# Substitution by substitution: a nanobody against a hydrogenase maturation protease

The target is a hydrogenase maturation protease from Halobacteroidaceae.

Target sequence: MGYELAVVGLGNTSRQDRGIGIYLLDSLQDRFSKYPIKFINGGVDGRDLFNLLQQLTVKKVIVLDTVEKIESPGSLNYLTMALDQAGRLEKLMIITIEVFETDWGSELSFPLVKKYKEISTEIESVIEQMLTRPLRINP

Starting nanobody, numbered sequentially along the chain: QLQLVESGGGLVQAGGSLRLSCTASGSVSEMQWFRQGPGKEREFVAVIFDLIGRTYYVDSVKGRFTISRDNAKNTLYLQMNSLKSEDTAVYYCAAPLGPWDDDLYWGKGTRVTVSS

Co-folded model of the target and the binder:
């Protein structure tokens, strides 16, 4: 099966909010089951993320990660790069989700539970844009 | 208008070191290094994601080059050690204005020549 996009979740479901990227993979995979998207559990810290990505044949990647609170719990930040226009990976976007509680525990904190649908909907929108948006090339 | 200005290039003997700098005139998203060797296409070298503390490099420079950023000075660095003749290139600083901006803004480049 050919894939146009990979969505990689990073996280730790034993550390409360640090698990949200993994939980989102499950719901996103259901939403996009008919799309050419590969969903990957990338592990806890993603140390070998780029080695994994270099082995994939996709040109676009979204990474779901978590970050210490900057504005408020559940806020999203977008990090991006263009890699090798002549190579395999052309665009990588990292979506970071600000956490509230990261102690031992298998449940999301209340602030993230309240925002879960909103977070998922925003990520779905990014996926849809990445699937339809052509990459621009510097003249 | 955003400007990216590279400096620090020059002539160096193989095995030597250089430190490149790139200063941005305004707020930019993730800053990156690219290079273009003689007769070659421009290729990615390194990127730093400060927010999450991650750096990525092309395989040919891993262990020899170190990317870093000083946000107070809005300046990107590339420490190049153990230089090889194949590192000879014009090195470019690049950045998107934001995550949804597909265009990269490019500096003029700084030339690095590694002699044997």
């Amino acid at each position: 099966m050919g894939y146009e996009l990979a969505v990689v979740g990073l996280g730790n479901t034993s550390r409360q909010d640090r698990g949200i990227g993994i939980y989102l993979l499950d719901s996103l995979q259901d939403r996009f089951s008919k799309y050419p998207i590969k969903f990957i559990n990338g592990g806890v810290d993603g140390r070998d993320l780029f080695n994994l990505l270099q082995q994939l044949t996709v040109k676009k990647v979204i990474v779901l990660d978590t970050v210490e609170k900057i504005e408020s719990p559940g806020s999203l930040n977008y990090l991006t790069m263009a890699l090798d226009q002549a190579g395999r990976l052309e665009k990588l976007m990292i979506i970071t989700i600000e956490v509230f509680e990261t102690d031992w525990g298998s449940e999301l904190s209340f602030p993230l539970v309240k925002k879960y649908k909103e977070i998922s909907t925003e990520i779905e929108s990014v996926i849809e844009q990445m699937l339809t948006r052509p990459l621009r090339i510097n003249p | 208008q955003l400007q990216l200005v590279e400096s620090g290039g020059g002539l160096v003997q193989a095995g030597g070191s250089l430190r490149l700098s790139c200063t941005a005139s305004g707020s930019v998203s993730e800053m990156q290094w690219f290079r273009q060797g003689p007769g070659k296409e421009r290729e990615f070298v390194a990127v730093i994601f400060d927010l999450i503390g991650r750096t990525y490099y092309v395989d040919s420079v891993k262990g020899r080059f170190t990317i870093s950023r000083d946000n107070a000075k809005n300046t990107l660095y590339l420490q190049m050690n153990s230089l090889k003749s194949e590192d000879t290139a014009v090195y470019y600083c690049a950045a998107p204005l934001g995550p949804w901006d597909d265009d990269l803004y490019w500096g003029k480049g700084t030339r690095v020549t590694v002699s044997s």

All structures and binding outcomes here are computer predictions, not measurements.

## 1. What does D102W do?

Prediction: The mutant ranks about the same as the starting design, which remains the reference. The nanobody's D102 forms salt bridges with the target's K91 and R133. Tryptophan instead lies against both, reaches target M130 and makes a backbone hydrogen bond to K91, while the nanobody's W100 loses contact with target M93. The new packing may roughly offset the losses.

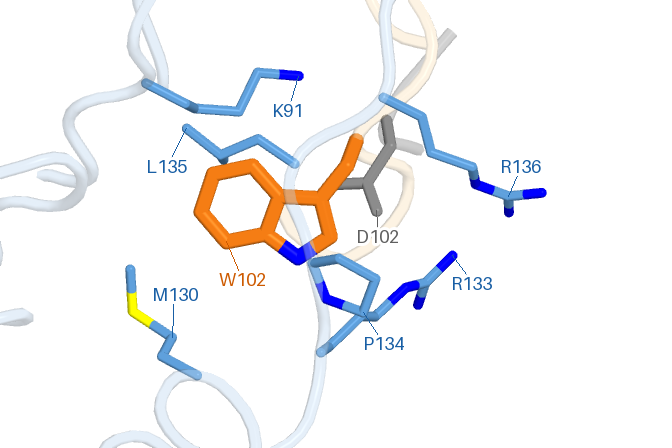
D102W near target K91, M130 and R133, with the old side chain gray, the new one orange and target residues blue. The close-ups each come from a single predicted structure, whose polar contacts are dashed; a bond that most other predictions lack is treated as absent in the text.

## 2. How does W100R fare?

Prediction: Predicted affinity falls. The nanobody's W100 rests against target M93, V126 and Q129, with a backbone hydrogen bond to R133. The mutant has no reliable modelled placement, but a charged arginine is probably a poor match for this largely nonpolar patch.

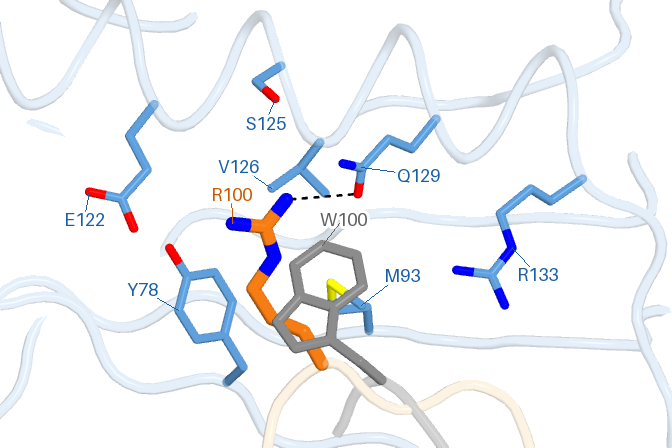
W100R among target residues including M93, V126, Q129 and R133.

## 3. What happens with E30D?

Prediction: This substitution is expected to hurt. The nanobody's E30 touches L79 on a target strand and hydrogen bonds to the backbone of neighboring T80. Aspartate keeps the charge but is one carbon shorter, so it may not reach that backbone. The mutant's pose is too uncertain to confirm this.

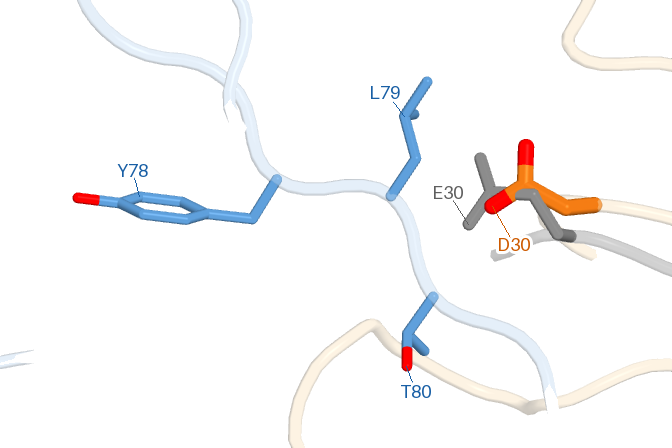
E30D beside target Y78, L79 and T80.

## 4. How does Q32W compare?

Prediction: It ranks far worse. The nanobody's Q32 sits against target M81, on the same strand. No dependable complex emerges with tryptophan, whose double ring may simply be too large for the space.

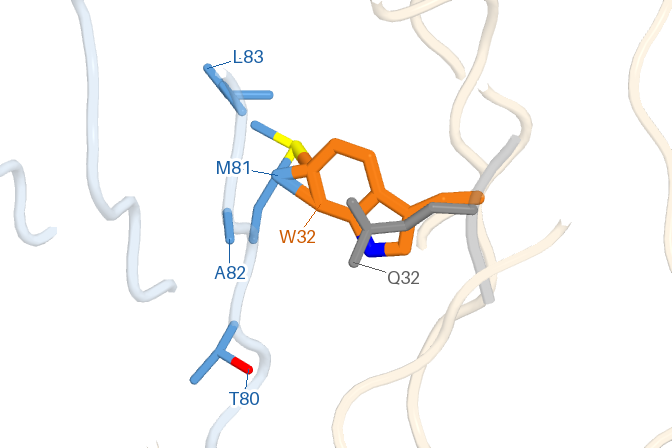
Q32W alongside target T80, M81, A82 and L83.

## 5. What is the effect of R54N?

Prediction: R54N is predicted to impair binding. The nanobody's R54 makes a salt bridge with target D65 and a hydrogen bond to the backbone of target D45. The mutant's own contacts are uncertain, but a neutral asparagine cannot supply the salt bridge and probably lacks the reach for the hydrogen bond.

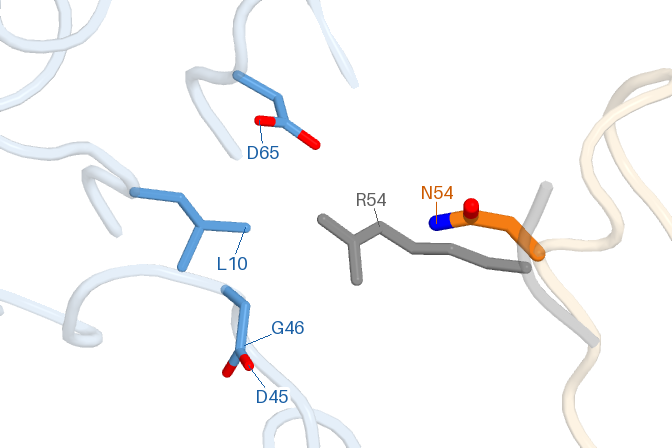
R54N laid onto the reference's pose, near target L10, D45, G46 and D65.

## 6. Where does Q32I rank?

Prediction: This mutant ranks worse, and it cannot be placed on the target with confidence. Isoleucine might seem a natural partner for target M81, yet both hydrophobic replacements fall behind glutamine. The position may need a slender, flexible side chain with a polar tip.

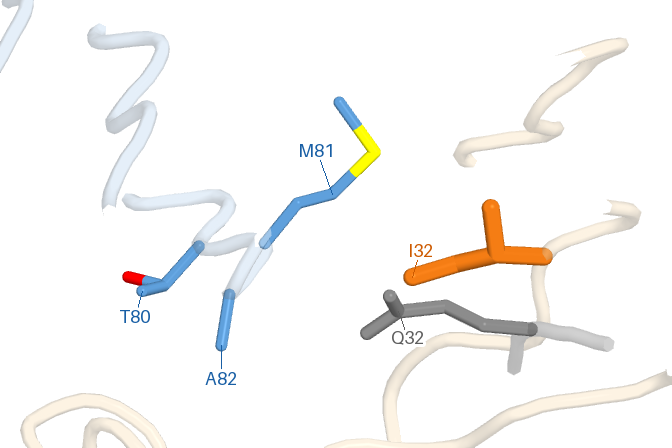
Q32I next to target T80, M81 and A82.

## 7. What does D103E do?

Prediction: Predicted affinity is essentially unchanged, and the substitution is not kept. The nanobody's D103 only grazes target R136, and glutamate finds no lasting contact. The position appears to lie outside the working interface.

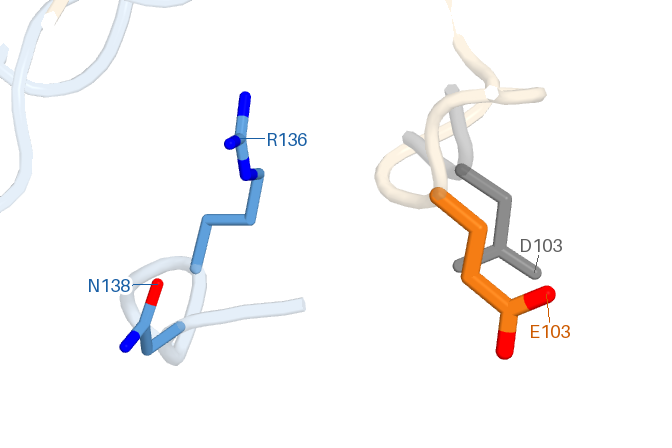
D103E with target R136 and N138.

## 8. How does P99Q fare?

Prediction: Predicted affinity is lower. The nanobody's P99 lies against target Y78, and the glutamine mutant settles into no clear binding mode. Proline both packs well with aromatic rings and restrains a loop, so losing either property could be responsible.

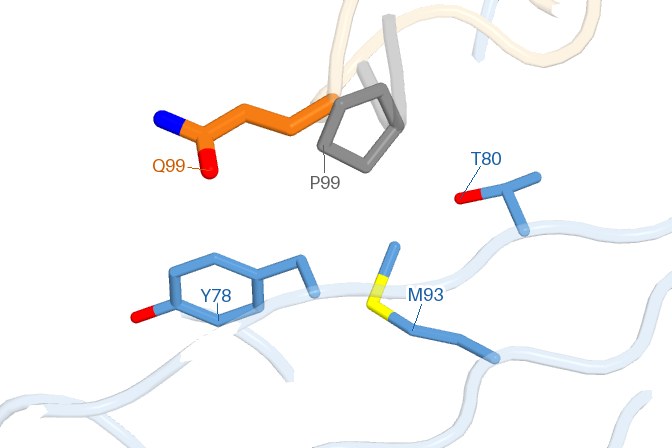
P99Q near target Y78, T80 and M93.

## 9. What happens with Y56W?

Prediction: Y56W is predicted to improve binding, and the mutant becomes the reference. The nanobody's Y56 contacts only target F50. Tryptophan keeps that contact and adds L49 and L53 on the same helix, plus M81 and L92 on the target's strands. Its larger ring seems to fill a hydrophobic space that tyrosine only partly covers.

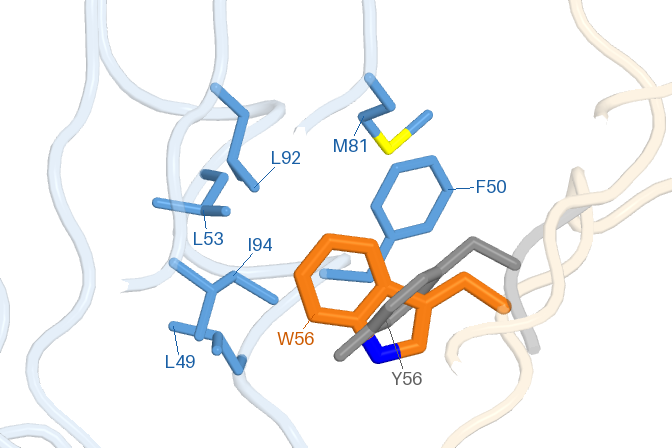
Y56W among target L49, F50, L53, M81, L92 and I94.

## 10. What is the effect of G98L?

Prediction: Predicted affinity falls sharply relative to the Y56W reference. The nanobody's G98 hardly brushes target T80, and the mutant yields no trustworthy pose, so contacts do not explain the drop. Glycine may permit a loop shape that leucine cannot adopt.

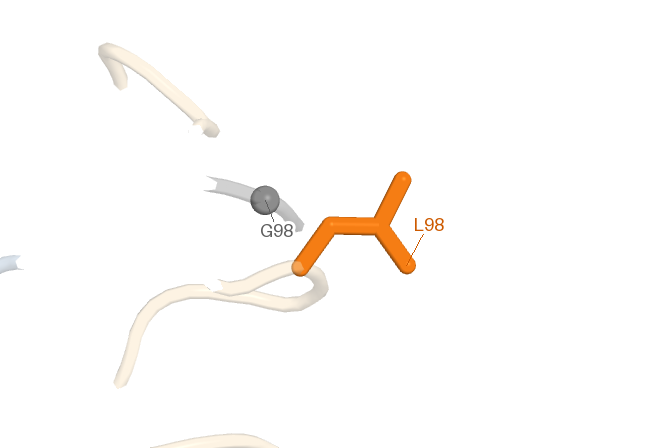
G98L, with no target residue close enough to be drawn.

## 11. How does E30Q compare?

Prediction: It ranks level with the reference, so E30 stays. Glutamine preserves the hydrogen bond to the backbone of target T80, while its packing shifts from target L79 to T80 and M81. Taken with E30D, this suggests that length matters more than charge here.

Elsewhere, the nanobody's W56 trades target L92 for I94, and its D102 loses both salt bridges, another hint that those bridges are dispensable.

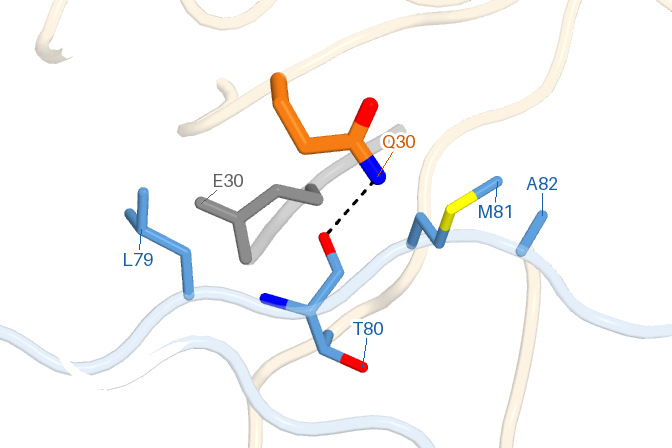
E30Q beside target L79, T80, M81 and A82.

## 12. What does W100F do?

Prediction: Predicted affinity rises, making Y56W/W100F the reference. Like tryptophan, phenylalanine contacts target M93 and V126. It gains Y78 but gives up Q129 and R133, including the backbone hydrogen bond, and the nanobody's I52 loses touch with target T96. Given the result with arginine, the patch seems to prefer a nonpolar ring, with the smaller one fitting more comfortably.

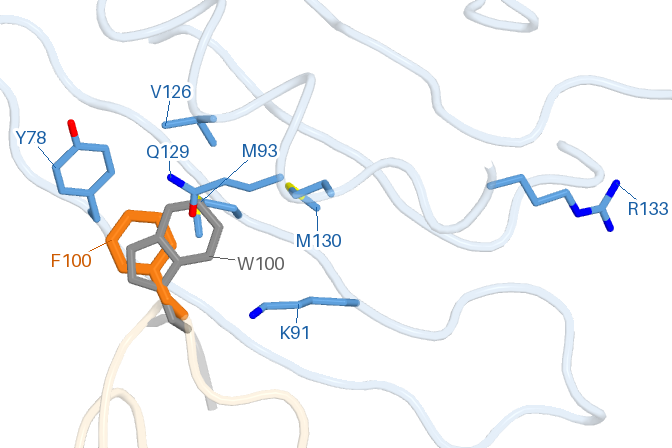
W100F with target residues including Y78, M93, V126 and R133.

## 13. Where does L51Y rank?

Prediction: The mutant ranks far worse. The nanobody's L51 nestles among target V67, I70, N77 and L79. Tyrosine loses V67 but keeps the rest and adds a hydrogen bond to N77, while the nanobody's F34 picks up target L83. These modest changes do not readily explain so large a drop. Possibly the long, flat ring fits badly where a compact aliphatic side chain sits well.

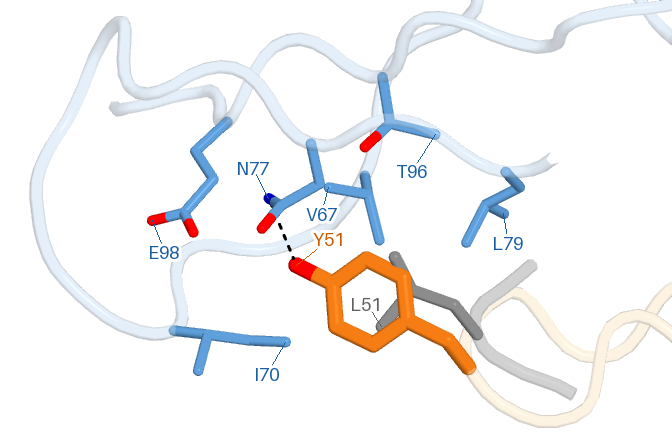
L51Y among target residues including V67, I70, N77 and L79.

## 14. How does P96I fare?

Prediction: The substitution is expected to help, and it joins Y56W/W100F in the reference. The nanobody's P96 touches target T80, whereas isoleucine reaches M81 too. Target T80 also gains packing from the nanobody's E30 and a backbone hydrogen bond from its P99. The benefit may come from added nonpolar contact, from a loop freed to settle against the strand, or from both.

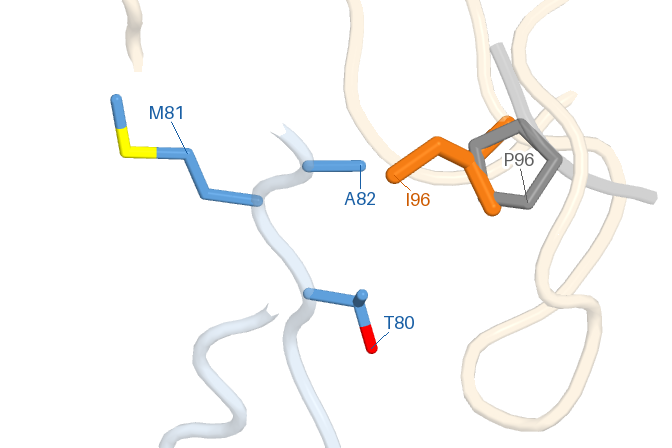
P96I alongside target T80, M81 and A82.

## 15. What happens with W56M?

Prediction: Predicted affinity is lower, so W56 stays. Methionine holds on to target F50 and M81 but loses L49, L53 and L92. Elsewhere, the nanobody's I52 loses target I94, and its R54 and P99 lose their hydrogen bonds to target D45 and T80. New contacts from its Q32 and F34 to target A82, and from F34 to target L89, apparently do not compensate. Like tyrosine, methionine seems too small to span this site.

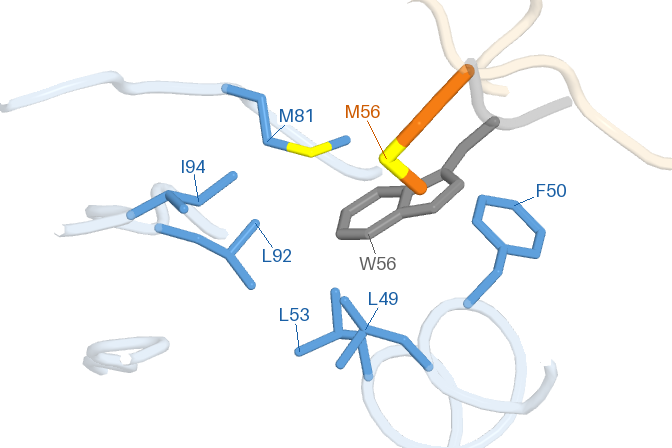
W56M among target L49, F50, L53, M81, L92 and I94.

## What this target wants from a binder

The best design overall is Y56W/P96I/W100F, which ranks far better than the start and has a confidently predicted interface.

Final sequence: QLQLVESGGGLVQAGGSLRLSCTASGSVSEMQWFRQGPGKEREFVAVIFDLIGRTWYVDSVKGRFTISRDNAKNTLYLQMNSLKSEDTAVYYCAAILGPFDDDLYWGKGTRVTVSS

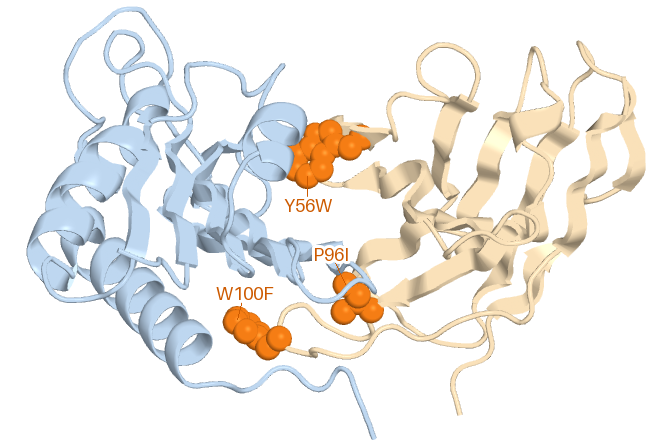
The whole final complex, with the target pale blue, the nanobody pale orange and the side chains of W56, I96 and F100 as orange spheres.

The predictions favor a binder that covers the target strand from Y78 to A82 and fits the hydrophobic patches around it. On the nanobody, that means a broad tryptophan at 56 for the target's L49, F50, L53, M81 and L92, an isoleucine at 96 against T80 and M81, and a phenylalanine at 100 against Y78, M93 and V126. Position 51 favors leucine over tyrosine. The nanobody's F44, V47, F49 and I52 add further nonpolar contact, though none is varied here.

The favored polar side chains are long: arginine at 54 for target D65 and D45, glutamate or glutamine at 30 for the backbone of target T80, and glutamine at 32, which in the final model hydrogen bonds to the backbone of target A82. Nanobody positions 102 and 103 tolerate the substitutions tried.

The predictions argue against shortening the nanobody's side chains at 30 or 54, shrinking 56, putting hydrophobic bulk at 32 or arginine at 100, and replacing G98 or P99. The steepest predicted losses, from Q32W, G98L and L51Y, all follow an increase in size, so added bulk appears to pay only where there is room for it.